Designing a minibinder for secondary thiamine-phosphate synthase enzyme

Target sequence: MITNSQNIYQQAIRLGTSGKTLQNITSAVQNAVQKSGIQTGMCTLFLRHSSASLIIQENADPDVLKDLERFFAKLVPENGRDYIHADEGPDDMPAHIRTVLTSTSENIPIAQGRLVLGTWQGIYVWEHRDRGRTREVVVHIAGN

Starting binder sequence: MTYIQQFEELLAQIEEALKTKNYKFLRAVAGKMMDLKNAVDLVIQLKETGNKEFLAMATDNISLKDAKELKKSIIPTIRFMKKILEAYEAANQ

Modelled complex:
Amino acid sequence: MITNSQNIYQQAIRLGTSGKTLQNITSAVQNAVQKSGIQTGMCTLFLRHSSASLIIQENADPDVLKDLERFFAKLVPENGRDYIHADEGPDDMPAHIRTVLTSTSENIPIAQGRLVLGTWQGIYVWEHRDRGRTREVVVHIAGN
Amino acid sequence: MTYIQQFEELLAQIEEALKTKNYKFLRAVAGKMMDLKNAVDLVIQLKETGNKEFLAMATDNISLKDAKELKKSIIPTIRFMKKILEAYEAANQ
Repeated sequence: MITNSQNIYQQAIRLGTSGKTLQNITSAVQNAVQKSGIQTGMCTLFLRHSSASLIIQENADPDVLKDLERFFAKLVPENGRDYIHADEGPDDMPAHIRTVLTSTSENIPIAQGRLVLGTWQGIYVWEHRDRGRTREVVVHIAGN
Repeated sequence: MTYIQQFEELLAQIEEALKTKNYKFLRAVAGKMMDLKNAVDLVIQLKETGNKEFLAMATDNISLKDAKELKKSIIPTIRFMKKILEAYEAANQ
């Protein structure tokens, strides 16, 4: 009988955000990979929110992130919209729309105990609300 | 070793890589510089929000002011390395 087993490591990352920012959590996720002891496997990230995003983007030039926020602010304006969902302020339904247009999960392979990100890739939590909140990312790591 | 000391050592490695035209080594140094930037980015965020839970992950008790000043030096260095590496890799397709 041939058996295939994997180790599983799971951790929650809780972070406080500032409004309309992209926060680099790459180091926190890589720390979770190191704690797992897993050398080859998969890292699944899941953001437990519907008004923030989890994306992989360039971390070499911060102007990329500034331009992304400026673009989305124009794409999904907070003024003059006739939304049925209006009870939670003018930034809430736009934040939900931004989340639908982006992502709340990522899958990143692990090799030699590290995330296989390209040199210039970073992992970001993107706060879409005007004020900061506590956001939770579940880090699920499976492998050998 | 402090984040500032790590940056200074990486600068010396960049200089050596360029002098010897060792672009494989320069790519490795770029990876380490990005690791440092990611760590500094995290520390700045944690100090600005007062989140003490993640400060235990930091390997350096750098001040917020010094972390921000260090980041101002790291970013142009990364832009420089990225331009060089991408130009070399395009020319060697």

All structures and binding outcomes described here are computed, not measured.

Design 1. Q: What do the binder changes A30L, D35N, T49S and M57R do? On the target, A30 packs against W120, D35 forms a salt bridge with R114, T49 touches G16, and M57 rests on A28 and N31.

A: The design is a far poorer predicted binder, with no reliable bound arrangement. Removing a charge pair and putting arginine in a packing site may both hurt. The starting sequence remains the baseline.

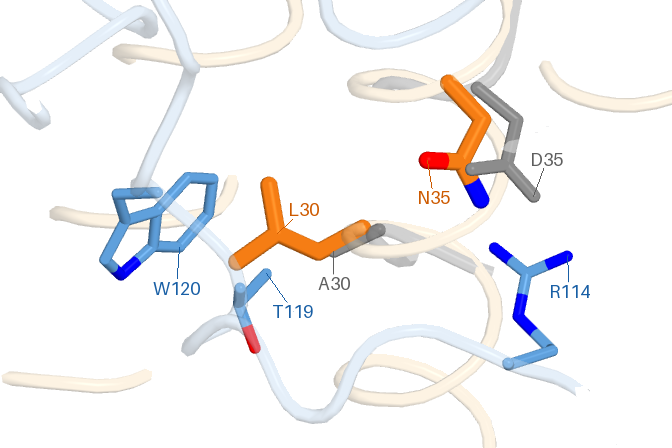
Binder changes D35N and A30L, overlaid on the baseline pose near target R114, T119 and W120, with old side chains gray, new ones orange and target residues blue. Only one of the repeated predictions is pictured each time, with dashes for its possible hydrogen bonds; the text follows the consensus of the predictions, so the two can differ.

Design 2. Q: How does the binder fare with R27K, M34E, K37E and I75V? R27 hydrogen-bonds to target T119 and K37 to the target's N59 backbone. M34 lies against target N59, A60 and W120, and I75 against target P62.

A: These changes are expected to reduce affinity sharply and are dropped. The binder finds no dependable position, perhaps because glutamate suits neither methionine's partly nonpolar site nor lysine's role as a hydrogen-bond donor.

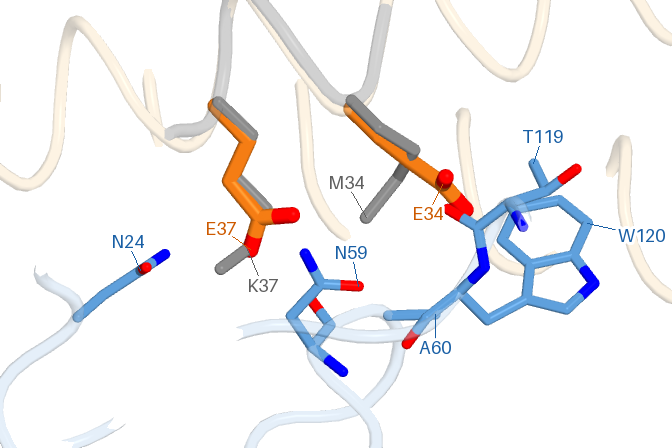
M34E and K37E, overlaid on the baseline pose near target N59, A60 and W120.

Design 3. Q: What follows from G31F, N38R, L42F and Q45T, all in binder helix 2? G31 grazes target T119, N38 hydrogen-bonds to target N24 and N59, and L42 touches target A28. Q45 hydrogen-bonds to target Q23 and the G16 backbone.

A: A much poorer predicted binder results, so the baseline stays. Its placement is uncertain, and three larger side chains may crowd this face of the helix.

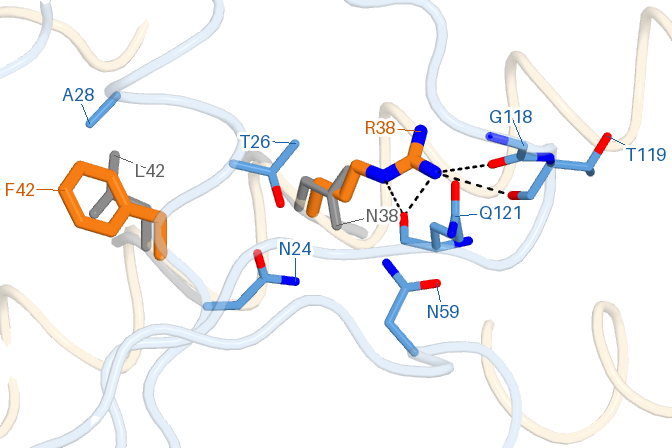
N38R and L42F beside target N24, T26, A28 and N59.

Design 4. Q: What about M34K, Q45N, M57W and K82Y? Binder M34 and M57 pack on the target, Q45 bonds to target G16 and Q23, and K82 pairs with target E58 while lying against A60 and W120.

A: Expected affinity falls steeply, and the set is discarded. No convincing complex emerges. A charge at binder position 34 may be costly beside the target's tryptophan, and asparagine may be too short at 45.

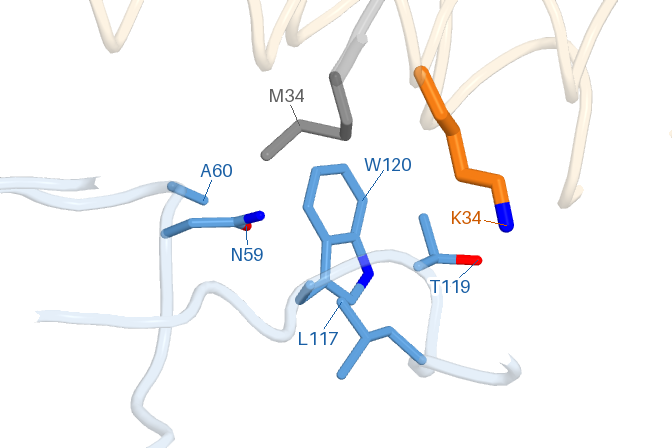
M34K beside target N59, A60 and W120.

Design 5. Q: What is the effect of K37H, N38R, Q45L and F54H? Binder K37, N38 and Q45 all hydrogen-bond to the target, while F54, in helix 3, covers target strand residues I13 and R14.

A: This is a far poorer predicted binder than the baseline, which stands. Again the docking is unresolved. Leucine cannot make glutamine's side-chain hydrogen bonds, and arginine may not fit between target N24 and N59.

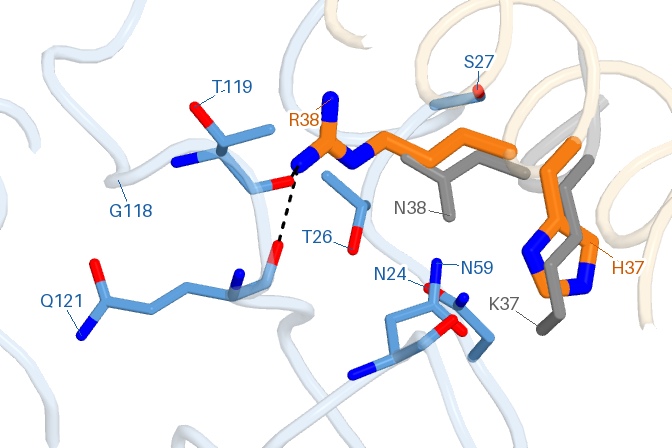
N38R and K37H near target N24, T26 and N59.

Design 6. Q: How do K37R, A39Q, L42Q and Q45R compare with the baseline? On the target, K37 bonds to N59, A39 brushes S27, L42 packs against A28, and Q45 bonds to G16 and Q23.

A: They are expected to reduce affinity greatly and are not kept. Without a trustworthy pose the cause is unclear, though long polar side chains may fit poorly against the target's short S27 and A28.

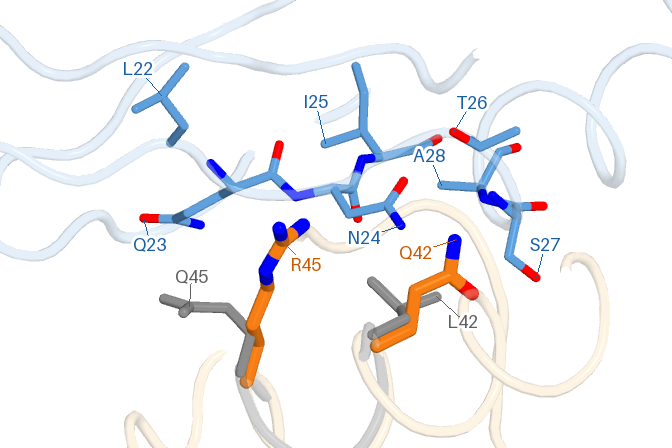
Q45R and L42Q, overlaid on the baseline pose near target Q23, S27 and A28.

Design 7. Q: What happens with D35Q, N51Y, F54Q and K82G? Binder D35 and K82 form salt bridges with target R114 and E58. Loop residue N51 skims target R14 to G16, and F54 packs on target I13 and R14.

A: The result is a much poorer predicted binder, leaving the baseline in place. Y51 packs against target R14, L15 and T134, and Q54 bonds to the R14 backbone. However, both salt bridges vanish, and binder positions 30 and 82 stop packing on target W120. These losses probably outweigh the gains.

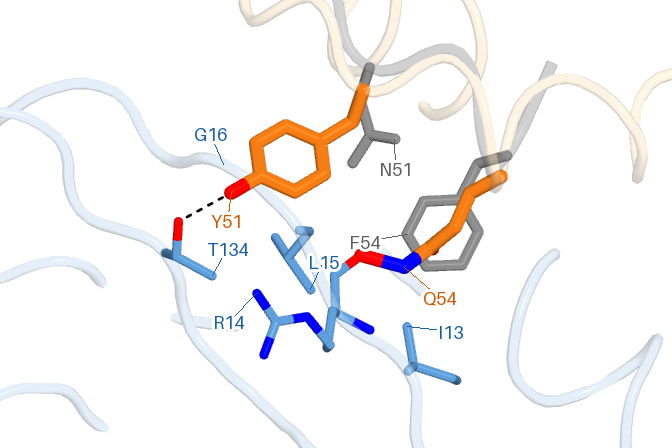
N51Y and F54Q beside target I13, R14, L15 and T134.

Design 8. Q: What comes of R27L, Q45H, F54L and I78V? On the target, R27 hydrogen-bonds to T119, Q45 bonds to G16 and Q23, F54 covers I13 and R14, and I78 touches A60 and W120.

A: This is a better predicted binder and becomes the baseline. L27 packs against target T119, and H45 preserves both hydrogen bonds, plausibly because its rigid ring offers similar polar atoms. Binder L42, R79 and K82 gain packing on target S27, D61 and E58, respectively. Yet L54 only grazes the target, V78 loses target W120 and K82 loses target A60. No single change can be credited.

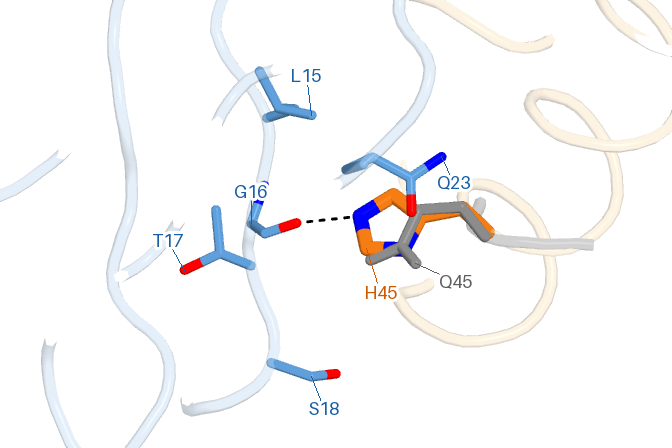
Q45H beside target L15, G16 and Q23.

Design 9. Q: What do D35E, K37Q, I75L and K82R do? The baseline residues contact target R114, the N59 backbone, P62 and E58, respectively.

A: Affinity is expected to drop sharply, so none is retained. Each replacement keeps those contacts, but binder R79 loses its salt bridge to target D63 and its packing on D61, and binder D41 stops packing on target N24. A small shift in fit may be responsible, though the contacts hardly explain so large a drop.

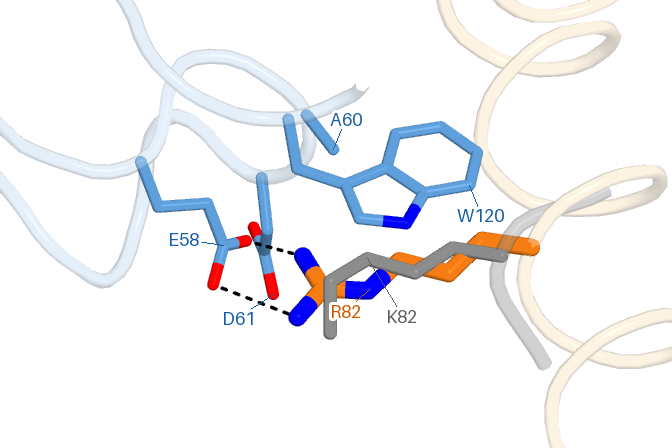
K82R beside target E58, A60 and W120.

Design 10. Q: How do D35I, N38P, I75L and K82L play out? Binder D35 and K82 pair with target R114 and E58, N38 bonds to target N24 and N59, and I75 touches target P62.

A: They give a far poorer predicted binder and are set aside. No bound orientation is well supported. Neither salt bridge can form, and proline probably distorts helix 2.

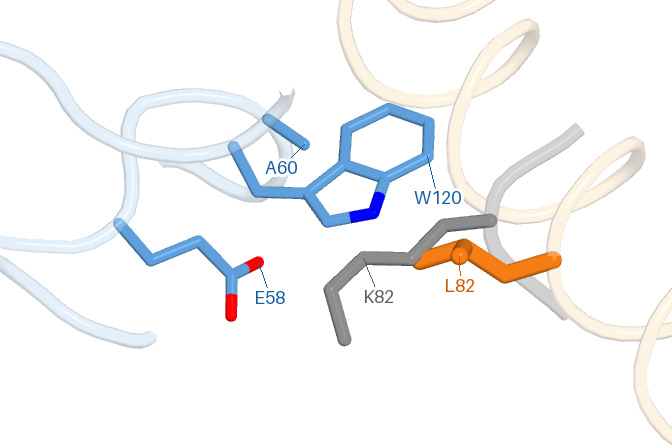
K82L, overlaid on the baseline pose near target E58, A60 and W120.

Design 11. Q: What results from A12K and K19E in binder helix 1, with V29I and K32R in helix 2? None of the old residues has a lasting target contact.

A: Predicted affinity is essentially unchanged, and the baseline is kept. Binder M34 gains packing on target T119, but the new residues stay clear of the target, which likely explains the tolerance.

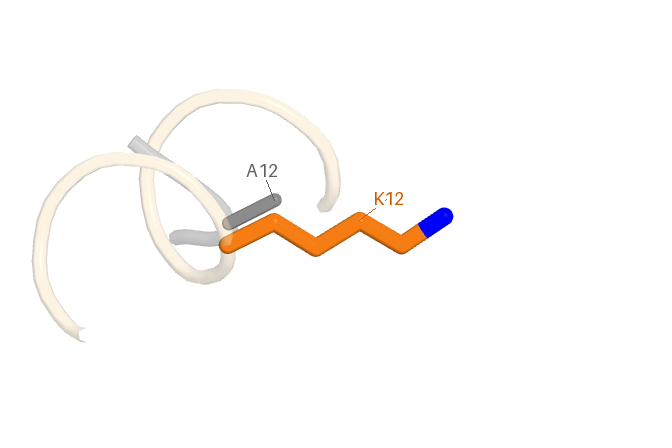
A12K, with no target residue close enough to draw.

Design 12. Q: What about G31L, D35S, D41G and L85I? On the target, G31 skims T119, D35 pairs with R114, D41 hydrogen-bonds to N24, and L85 packs against W120.

A: Expected affinity is greatly reduced, and the baseline holds. The complex is poorly defined. Serine removes a charge, while glycine removes the bond to target N24 and may loosen the helix.

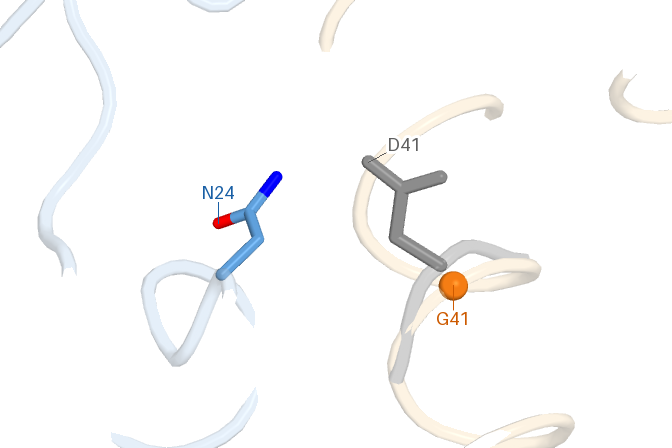
D41G, overlaid on the baseline pose beside target N24.

Design 13. Q: Where do L27N, M34Q, L42T and L85I lead? These four nonpolar binder residues pack on the target: L27 on T119, M34 on N59, A60 and W120, L42 on S27 and A28, and L85 on W120.

A: The design is a much poorer predicted binder and is dropped. Q34 bonds to the target backbone at N59 and T119 but stops packing on A60 and W120. N27 and T42 make only glancing contact, while I85 keeps its packing. The new hydrogen bonds apparently cannot replace the lost nonpolar contact.

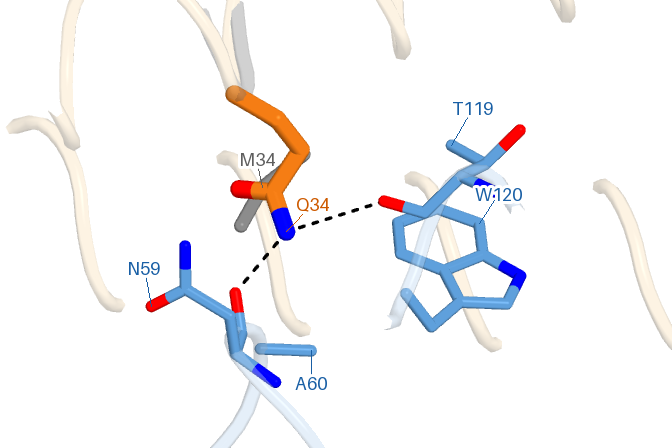
M34Q among target N59, A60, T119 and W120.

Design 14. Q: What is the outcome of A28Q, M34N, D41E and H45Q? Binder A28 has no stable target contact, and M34 packs around target W120. D41 bonds to target N24, and H45 to target G16 and Q23.

A: The set is expected to reduce affinity heavily and is not adopted. E41 and Q45 keep their hydrogen bonds, and Q28 stays clear of the target. N34 trades its packing for a bond to the target's T119 backbone, and binder N38 loses its bond to target N59. A polar residue at 34 is again a plausible cause.

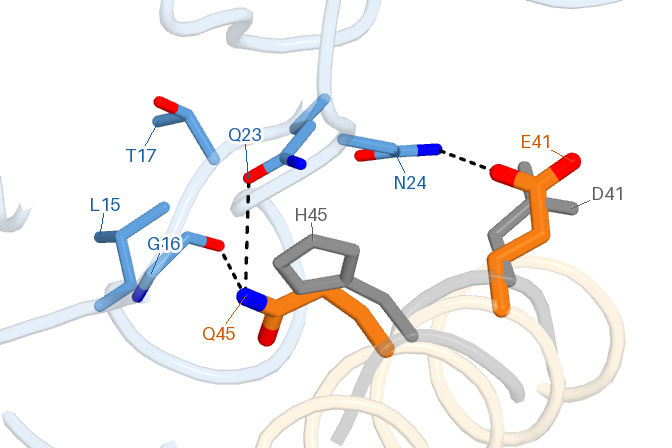
H45Q and D41E beside target G16, Q23 and N24.

Design 15. Q: How does the binder respond to L27I, D35E, A39M and K82H? On the target, L27 touches T119, D35 pairs with R114, A39 brushes S27, and K82 contacts E58 and W120.

A: Predicted binding is about level, so the baseline continues. E35 keeps its salt bridge, and M39 packs on target S27 and bonds to it through the backbone. I27 loses its contact, and H82 gives up target E58 but packs on A60 and W120. Gains and losses may cancel.

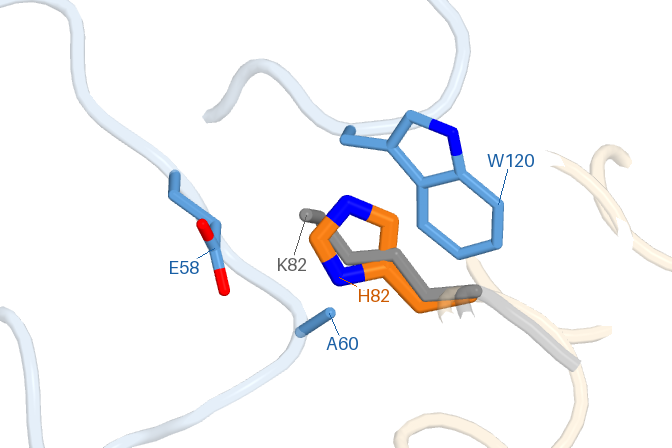
K82H beside target E58, A60 and W120.

Design 16. Q: What follows from L46A, L54F, N61T and M81L? Binder L46 and N61 have no persistent target contact, L54 grazes target I13 and R14, and M81 skims target W120.

A: These changes are expected to enhance affinity and form the new baseline. The restored F54 packs against target I13, L15 and A28, while the other three contact little or nothing. Binder H45 gains packing on target L15, and the backbone at binder N38 and A39 bonds to target S27. The aromatic ring probably fills this nonpolar patch better, although its effect is not isolated.

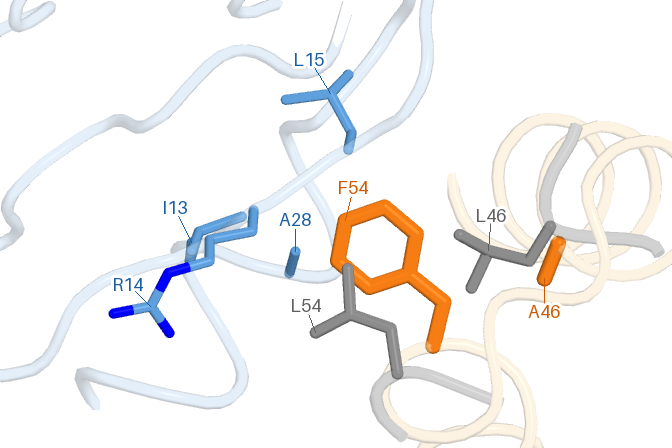
L54F and L46A near target I13, R14, L15 and A28.

Design 17. Q: What do A39I, L81H, K82R and L85I bring? The backbone of binder A39 bonds to target S27. L81 skims target W120, K82 and L85 pack against it, and K82 also pairs with target E58.

A: Expected affinity hardly moves, and the baseline stays. I39 adds packing on target S27, H81 has no lasting contact, R82 keeps the salt bridge, and both R82 and I85 pack on target W120. Preserving the main interactions probably explains the tie.

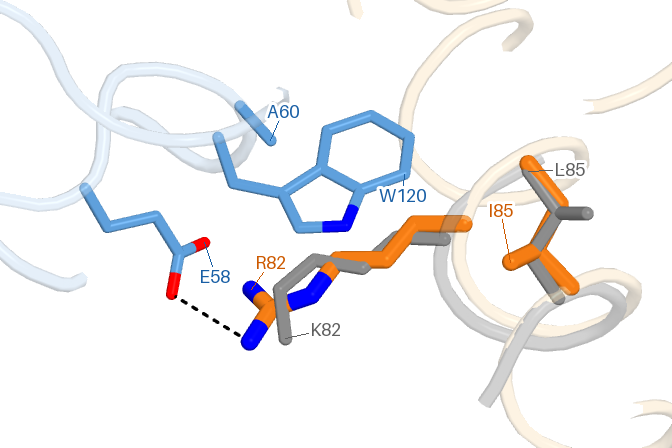
K82R and L85I beside target E58, A60 and W120.

Design 16 is the best overall, a far better predicted binder than the start, with a confidently modelled interface. It carries R27L, Q45H, L46A, N61T, I78V and M81L.

Final sequence: MTYIQQFEELLAQIEEALKTKNYKFLLAVAGKMMDLKNAVDLVIHAKETGNKEFLAMATDTISLKDAKELKKSIIPTVRFLKKILEAYEAANQ

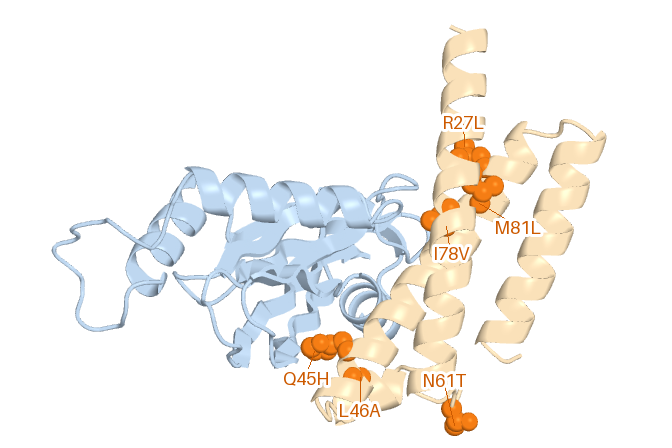
The final complex, with the target pale blue, the binder pale orange and side chains that differ from the start as orange spheres.

What does this target want? The predictions favor nonpolar packing at two sites. Binder A30, M34, V78, L85 and the stalk of K82 cover the region of target A60 and W120, with L27 on target T119 and I75 on target P62. Binder L42, F54 and M57 cover the region of target I13, L15 and A28.

They also favor well-matched polar groups: binder K37 and N38 for target N59, N38 and D41 for target N24, and histidine or glutamine at 45 for target G16 and Q23. An acid at binder 35 pairs with target R114, and R79 with target D61 and D63. Position 82 accepts lysine, arginine or histidine in suitable company.

The predictions argue against polar or charged residues at binder 34, an uncharged residue at 35, and replacing K37, N38, D41, L42 or I75. Every design that did any of these is a far poorer predicted binder, but changes always came in groups, so each preference is an inference.